The starting design was an 82-residue minibinder against ATP phosphoribosyltransferase from Staphylococcus saprophyticus subsp. saprophyticus. All structures and binding effects described here were predicted by computation, not measured experimentally.

Target sequence: MLTVAIAKGRLLKSFITYLKQANEQELVDALEKRERQLLISVGSIQIVLVKGSDVPIYVEQGVADVGIVGSDILEEGNYTINNLVDLPFGDCHFALAAKPETSSFNKIATSYVKTARAYFEAQGIDVELVKLSGSIELACLVEMVDGIVDIVQTGTTLKSNGLVEKDTIKPINAKLITNKQSYFKKSSEIDAFLSTLEVSLIDHR

Starting binder sequence: MELEVKYNQEEDEIEIELIHKGKKGDDYLKFVFKDLKLKKFQRSRNGYSVADLDVPLEEAKEGIKENVELFLNLVERREKKE

Predicted complex (target, then binder):
């Protein structure tokens, strides 16, 4: 049995959409009919649905053999895991966003402090960073901050709140990560799972 | 198919690597041993990530056999398509 930790929210939604395109209806059915379940069994696979920031922890601790998580989360932390495969879904990007009229930045809200700090240091700009766990756009709307650093997929949330992207900071993709022991001891099960996703671990070069 | 066996004197490690050179690129399977333990494991799928391990050789034997079998099956499939 292979245990797979998947980030709840946008990445899970992207994963389900991808599974539909790949004709993996058994997985789609199990995930869509889950209601409030956090632990789902489908054949020889067990799925654990967790907060995105916890996925690498579940994998590192060996509770999950495999994790599906965004590169945004991995870059904010330091984890003893294998980063195995870039997944063909779940792409987005980090952006600096603000009201259209904003021309300078002194105070920035973000839940991605490491990424934001690195960005502004590279620009040579001193800013005060305000760490928030959610509703980052609101901090800019109520003028707590001049701008935000956040992930952006379609830009719909920014647009709905009258914000625009001022800069694209870096791309984000979904990663398949593994527990280091599981990578060695469960290679066969991991390969079977990736074949189910139509993702080749071994590329033609 | 090539087999490379190296002794790394600086780290006191034995490195064993299986390499298949194909038309579209190389495939490899690598094991690193020290003190009768498997210390590192890598295969060519996104091959920059290395599993740092600490598995006694007696416990690692089955996983080594399985990974060798997976690699040989990969090589066979690659050769049929080429």
């Amino acid at each position: 049995m292979l245990t797979v930790a998947i980030a709840k929210g946008r990445l899970l939604k992207s994963f389900i959409t991808y599974l539909k395109q790949a004709n993996e209806q058994e997985l789609v059915d199990a995930l869509e009919k889950r209601e409030r379940q956090l632990l789902i069994s489908v054949g020889s696979i067990q799925i654990v649905l967790v907060k995105g920031s916890d996925v690498p922890i579940y994998v590192e601790q060996g509770v999950a053999d495999v994790g599906i998580v965004g590169s945004d989360i991995l870059e904010e932390g330091n984890y003893t895991i294998n980063n195995l495969v870039d997944l063909p879904f779940g792409d987005c990007h980090f952006a600096l966003a603000a009201k259209p009229e904003t021309s300078s930045f002194n105070k920035i809200a973000t839940s991605y402090v490491k990424t934001a700090r690195a960005y502004f240091e590279a620009q040579g700009i001193d800013v005060e960073l305000v760490k928030l766990s959610g509703s980052i756009e609101l901090a800019c709307l109520v003028e707590m901050v001049d701008g935000i650093v956040d992930i952006v997929q379609t830009g719909t949330t920014l647009k709905s709140n009258g914000l625009v992207e001022k800069d694209t900071i870096k791309p984000i993709n979904a990663k398949l990560i593994t527990n280091k022991q599981s990578y060695f001891k469960k290679s066969s099960e991991i390969d079977a799972f990736l074949s189910t996703l139509e993702v080749s671990l071994i590329d033609h070069r | 198919m090539e087999l490379e066996v190296k002794y790394n004197q600086e780290e006191d490690e034995i490195e064993i690597e299986l390499i298949h050179k194909g038309k579209k690129g190389d495939d490899y399977l690598k094991f690193v041993f020290k003190d009768l333990k498997l210390k590192k494991f890598q295969r060519s799928r996104n091959g920059y990530s290395v599993a740092d391990l600490d598995v006694p050789l007696e416990e690692a034997k089955e996983g080594i056999k399985e990974n060798v079998e997976l690699f040989l099956n990969l090589v066979e499939r690659r050769e049929k398509k080429e």

The binder laid strands 4 and 5 and its helix against a largely helical patch of the target. Binder Leu38, Phe41, Leu53, Ala60 and Ile64 surrounded target Phe184, while binder Phe41 and Ala51 met the neighbouring Tyr183. Binder Arg43 formed a salt bridge with target Asp191, and the loop between the two strands reached target Leu84, Leu201 and Ile202. Each candidate was compared with the parent sequence, meaning the best design up to that point.

## Candidate 1: Ser49Ala

Binder Ser49, on strand 5, had hydrogen-bonded to the backbone of target Asn83. With alanine there, the candidate performed about as well as the parent sequence in silico and was not kept. Ala49 only grazed target Asn83, Leu84 and Tyr183, suggesting that the hydrogen bond had contributed little.

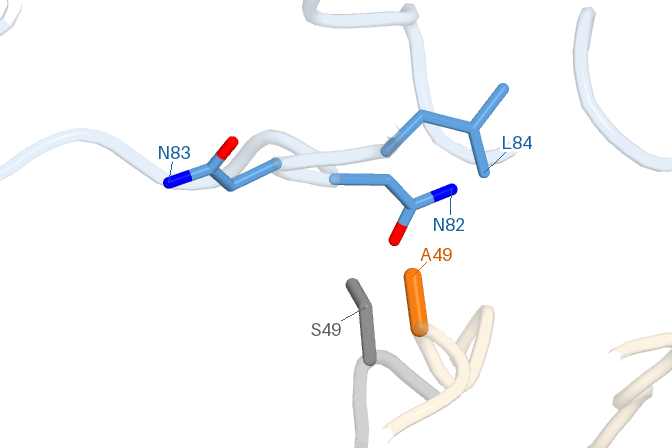
Ser49Ala beside target Asn82, Asn83 and Leu84, with the old side chain in gray, the new one in orange and target residues in blue. Only one of the repeated predictions is pictured each time, with dashes for its possible hydrogen bonds; the text follows the consensus of the predictions, so the two can differ.

## Candidate 2: Lys23Asp

This mutation reversed the charge of binder Lys23, a loop residue with no lasting target contact. The computed result was essentially unchanged, and the parent sequence stayed. Asp23 did not engage the target either, which probably explains why its charge mattered so little.

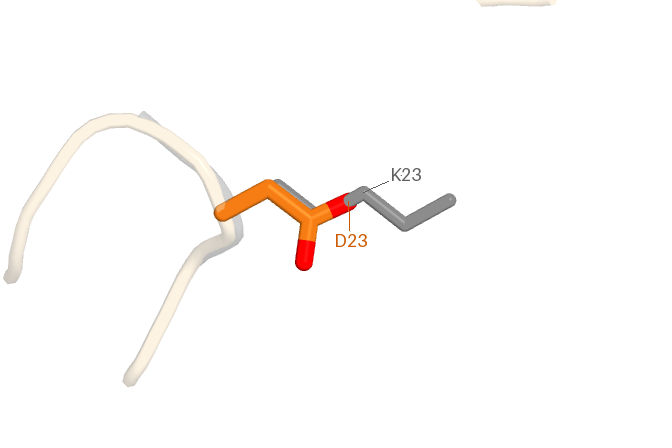
Lys23Asp, with the old binder overlaid on the new pose and no target residue near enough to draw.

## Candidate 3: Asp52Glu

On strand 5, binder Asp52 had only brushed target Lys180. Glutamate came out roughly level with the parent sequence in silico and was not adopted. The longer side chain kept the same charge and the same marginal contact, so its extra reach apparently added nothing.

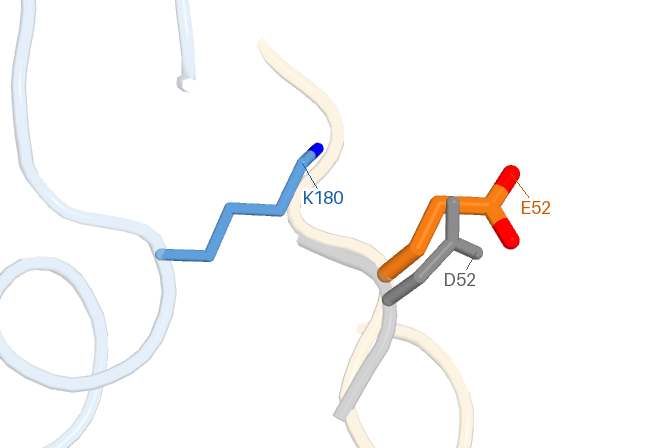
Asp52Glu next to target Lys180.

## Candidate 4: Arg45Phe and Leu74Val

Binder Arg45, in the loop after strand 4, had rested against target Leu201 and Ile202, whereas Leu74 in the binder helix had no regular target contact. The double mutant underperformed badly in silico and was discarded. It could not be placed reliably on the target. The interface position is the likelier cause, although the two mutations were not separated.

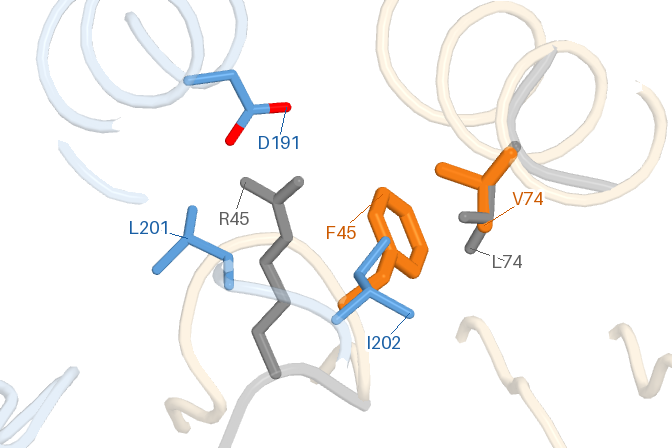
The Arg45Phe and Leu74Val variant overlaid on the earlier design's pose, with target Asp191, Leu201 and Ile202.

## Candidate 5: Phe41Ser

From strand 4, binder Phe41 had pressed against target Tyr183 and Phe184. Serine underperformed the parent sequence by a wide margin in silico, so phenylalanine stayed. No dependable binding pose emerged, probably because a small polar side chain cannot cover two aromatic rings.

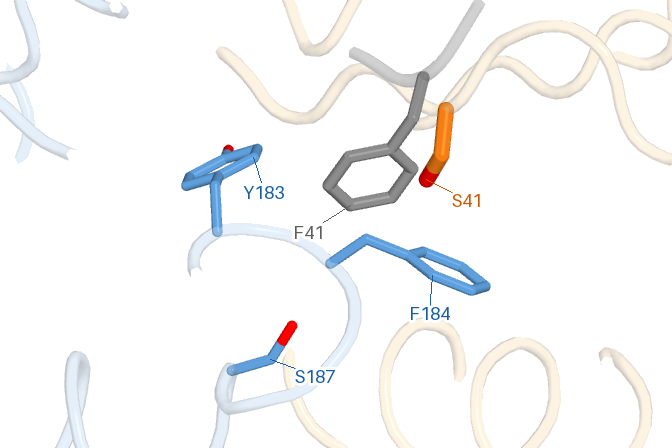
Phe41Ser with target Tyr183, Phe184 and Ser187.

## Candidate 6: Asn46Ile

The binder's loop residue Asn46 had leaned on target Leu84 and hydrogen-bonded to its backbone. Changing it to isoleucine made little difference in silico, and the mutation was dropped. Ile46 lay against target Leu194 instead, so a new hydrophobic contact may have offset the ones given up.

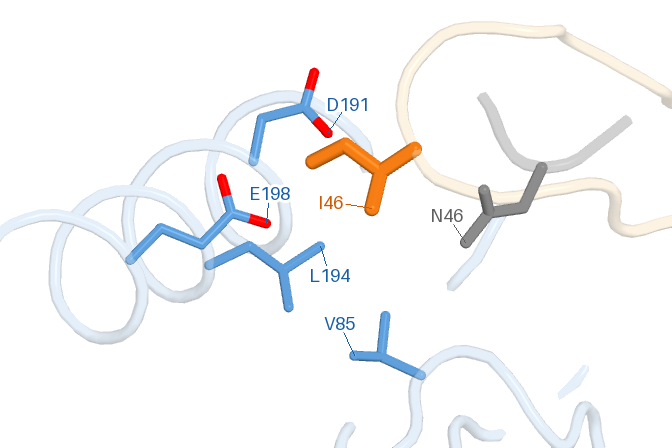
Asn46Ile near target Val85, Asp191, Leu194 and Glu198, with the old binder overlaid on the new pose.

## Candidate 7: Gly63Tyr

Gly63, in the binder helix, had scarcely reached target Phe184. The tyrosine candidate outperformed in silico and became the parent sequence. Tyr63 packed against target Phe184 and Lys185. Elsewhere, binder Glu59 gained a salt bridge to that lysine, and binder Ser49 settled against target Tyr183. The ring probably filled an empty space, and replacing flexible glycine may also have steadied the helix.

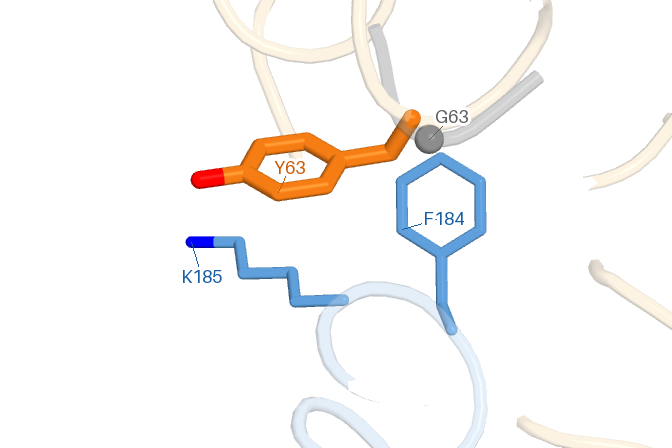
Gly63Tyr with target Phe184 and Lys185.

## Candidate 8: Arg45Glu

In the new parent sequence, binder Arg45 lay against target Ile202. Reversing its charge made the candidate underperform severely in silico, and arginine was retained. The complex had no well-defined arrangement. Repulsion from nearby target Asp191 and Asp203 is a possible reason, though the arginine had shown no salt bridge to either.

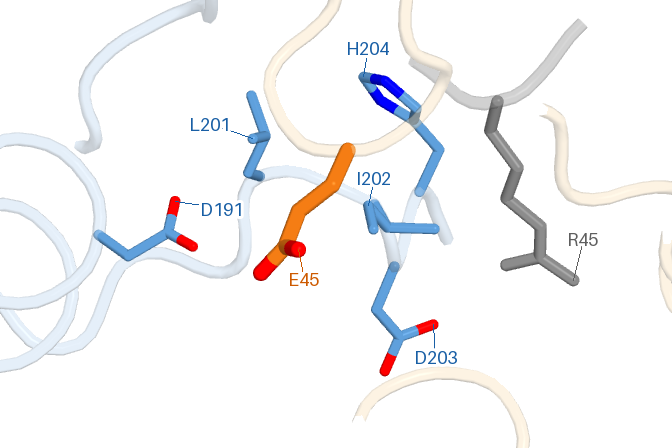
Arg45Glu overlaid on the earlier design's pose, with target Asp191, Leu201, Ile202, Asp203 and His204.

## Candidate 9: Phe41Glu

Glutamate replaced binder Phe41, which still covered target Tyr183 and Phe184. In silico, this candidate greatly underperformed the parent sequence and was rejected. As with serine, no reliable pose was found. Both results point to a need for nonpolar bulk here, and burying a charge would probably add a further cost.

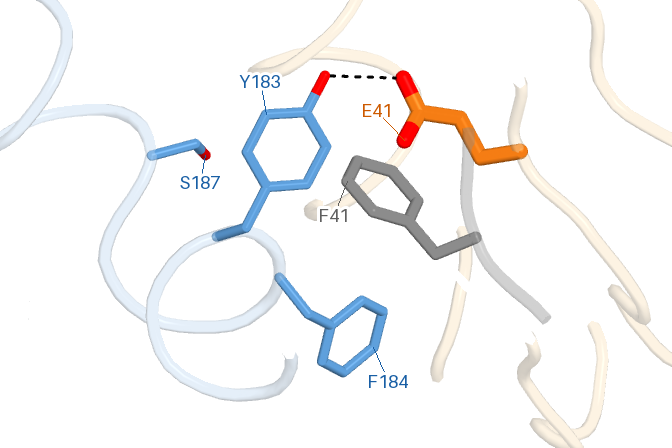
Phe41Glu beside target Tyr183, Phe184 and Ser187.

## Candidate 10: Phe31Tyr and Ala60Lys

Binder Phe31 on strand 3 had just skimmed target Phe184, while Ala60 in the binder helix sat directly against it. Together the mutations underperformed heavily in silico, and neither was kept. Tyr31 remained peripheral. Lys60 still touched target Phe184 but brought a positive charge close to target Lys185. The binder lost its Glu59 salt bridge, along with the contacts of Ala51 with target Lys180 and Leu70 with target Ser188. Repulsion and crowding by the new lysine are plausible causes, but a contribution from Tyr31 cannot be excluded.

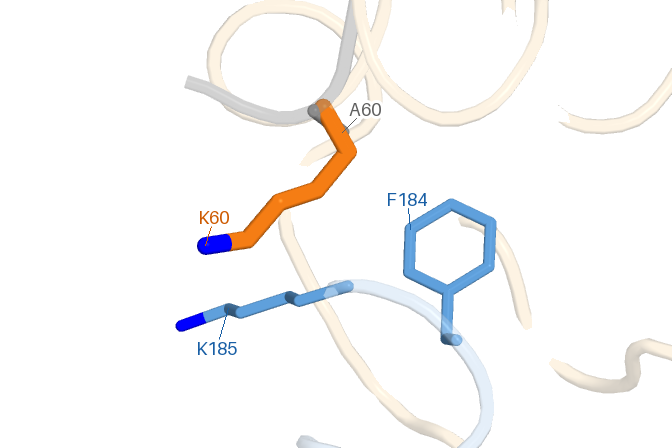
Ala60Lys with target Phe184 and Lys185.

## Candidate 11: Arg45Trp

Tryptophan took the place of binder Arg45, the loop residue resting on target Ile202. The parent sequence stood, as the candidate far underperformed it in silico. Its position on the target was uncertain. Since both aromatic and acidic replacements had fared poorly, this site may prefer arginine's combination of flexible length and positive charge, although the contacts alone do not establish that.

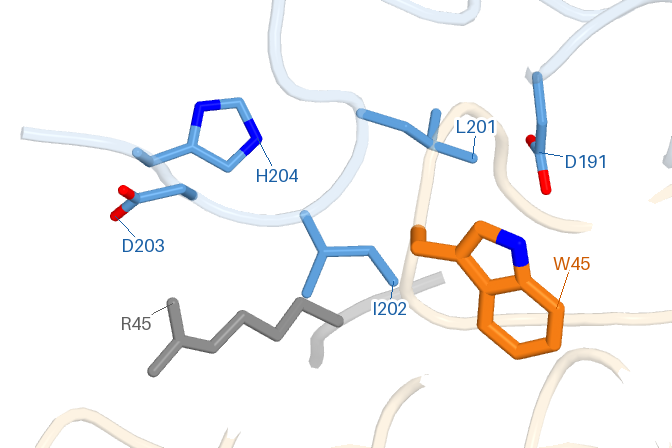
Arg45Trp overlaid on the earlier design's pose, near target Asp191, Leu201, Ile202, Asp203 and His204.

## Candidate 12: Arg43Asp

Binder Arg43 on strand 4 had formed a salt bridge with target Asp191, and had both packing contact and a backbone hydrogen bond with target Tyr183. Aspartate underperformed in silico and was not carried forward. Asp43 still touched and hydrogen-bonded to the tyrosine, but the salt bridge disappeared and the binder shifted. Binder Leu70 and Arg78 parted from target Ser188 and Ile202, respectively. Replacing a complementary charge pair with two acids likely drove the movement.

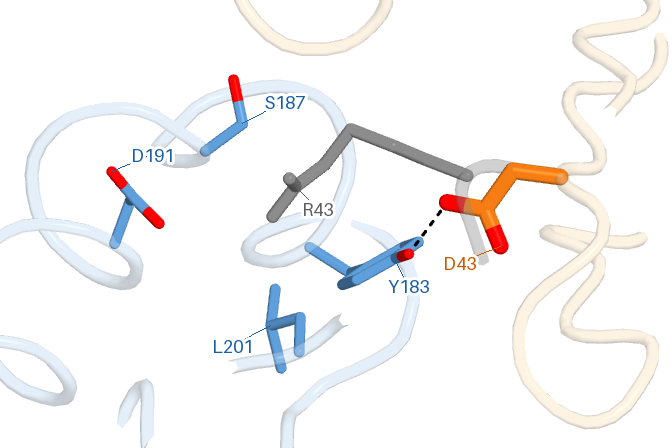
Arg43Asp with target Tyr183, Ser187, Asp191 and Leu201.

## Candidate 13: Gln42Glu and Ala51Val

Binder Gln42 on strand 4 had made only glancing contact with target Tyr183, and binder Ala51 on strand 5 had sat against target Lys180 and Tyr183. The pair outperformed the parent sequence in silico, and both mutations were carried forward. Glu42 formed a salt bridge with target Arg205, while Val51 kept alanine's contacts and added target Asn82.

Binder Ser49 also gained a hydrogen bond to target Asn82, and binder Asn46 now hydrogen-bonded to target Asp191 and touched target Leu201. In exchange, binder Val50 lost its backbone hydrogen bond to target Lys180, and binder Arg78 left target Ile202. Charge pairing, fuller packing or both could account for the gain.

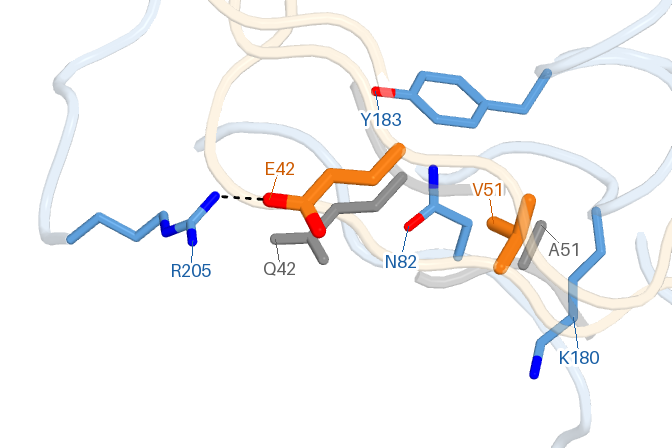
Gln42Glu and Ala51Val with target Asn82, Lys180, Tyr183 and Arg205.

## Candidate 14: Leu53Ala

Binder Leu53, in the loop after strand 5, had nestled among target Lys180, Gln181 and Phe184. Trimmed to alanine, the design underperformed sharply in silico, so leucine remained. Ala53 made only a backbone hydrogen bond to target Gln181. The binder moved, losing the Glu42 salt bridge and the contacts of its Asn46 with target Asp191 and Leu201. Leucine's bulk appears to have helped hold the whole interface in register.

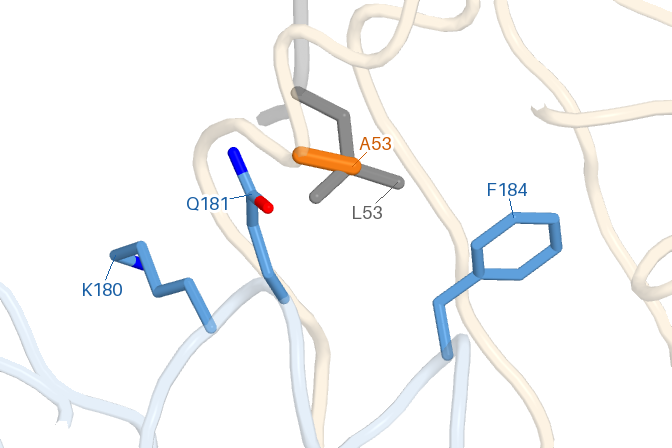
Leu53Ala beside target Lys180, Gln181 and Phe184.

## Candidate 15: Tyr63Met

Methionine replaced Tyr63, which had reached from the binder helix to target Phe184 and Lys185. The candidate underperformed by a large margin in silico and was set aside. It yielded no trustworthy pose, suggesting that a flexible hydrophobic chain could not stand in for the broad, rigid ring.

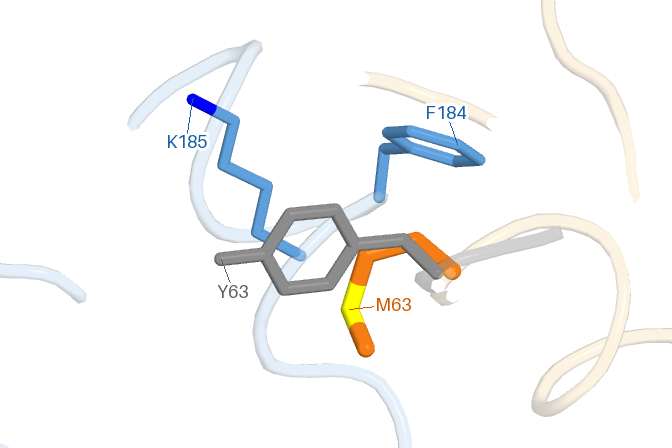
Tyr63Met with target Phe184 and Lys185.

## Candidate 16: Glu59Gln and Ile64Gln

In the binder helix, Glu59 had formed the salt bridge to target Lys185, and Ile64 had contacted target Phe184. With glutamine at both sites, the candidate underperformed in silico, leaving the parent sequence unchanged. Each glutamine hardly reached the former partner, and binder Asn46 lost contact with target Leu201. The cost could reflect the missing charge pair, poorer hydrophobic packing or both.

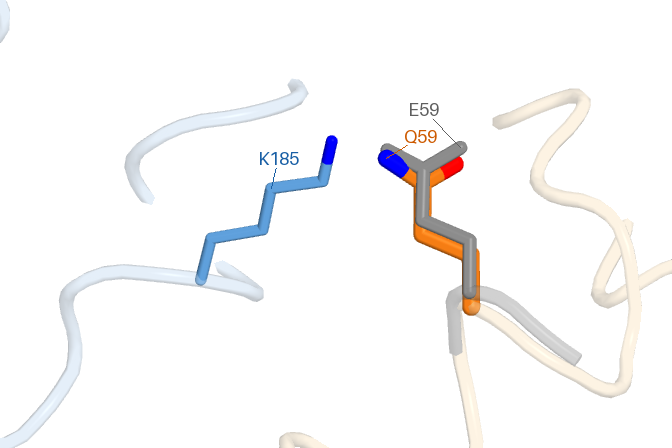
Glu59Gln next to target Lys185.

## Candidate 17: Asn46Pro

By this stage, binder Asn46 touched target Leu84, Tyr183 and Leu201 and hydrogen-bonded to target Asp191. Proline outperformed the parent sequence in silico and was kept. Pro46 fitted against target Asp191, Leu194 and Leu201, although binder Glu42 and Tyr48 both lost their contacts with target Arg205. Isoleucine had also reached Leu194 without benefit, albeit in an earlier parent sequence, so proline's compact shape or its stiffening of the loop may have mattered more than hydrophobicity alone.

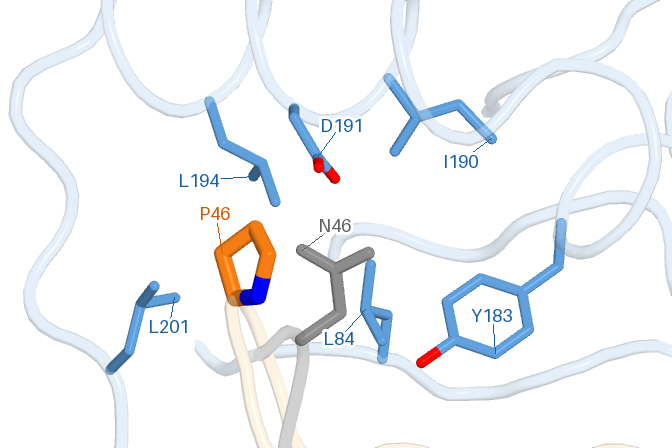
Asn46Pro with target Leu84, Tyr183, Ile190, Asp191, Leu194 and Leu201.

## The final design and what the predictions favored

Candidate 17 was the best design overall, carrying Gln42Glu, Asn46Pro, Ala51Val and Gly63Tyr. It far outperformed the starting design in silico, and its interface was predicted with confidence.

Final binder sequence: MELEVKYNQEEDEIEIELIHKGKKGDDYLKFVFKDLKLKKFERSRPGYSVVDLDVPLEEAKEYIKENVELFLNLVERREKKE

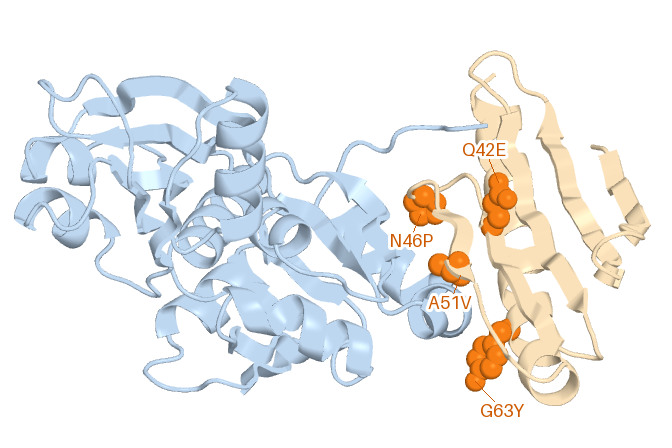
The final complex, with the target in pale blue, the binder in pale orange and side chains that differ from the start as orange spheres.

The predictions favored a close-fitting, mostly nonpolar surface around target Tyr183 and Phe184. On the binder, that meant aromatic rings at positions 41 and 63 and leucine's bulk at 53. Valine at 51, a small residue at 60 and a hydrophobic one at 64 fitted the same pattern, although these were changed only in pairs with other sites. In the binder loop facing target Leu194 and Leu201, proline was preferred at 46. Arginine fared best at 45, despite not being among the final design's steady contacts.

Around this core, the predictions favored complementary charges: binder Arg43 opposite target Asp191 and, less certainly, binder Glu59 opposite target Lys185. The changes tried at binder positions 23, 49 and 52 mattered little. The computed results argued against shrinking the core side chains or making them polar, exchanging the ring at 63 for a flexible chain, putting acids at 43 or 45 or aromatics at 45, and probably placing a positive charge beside target Lys185.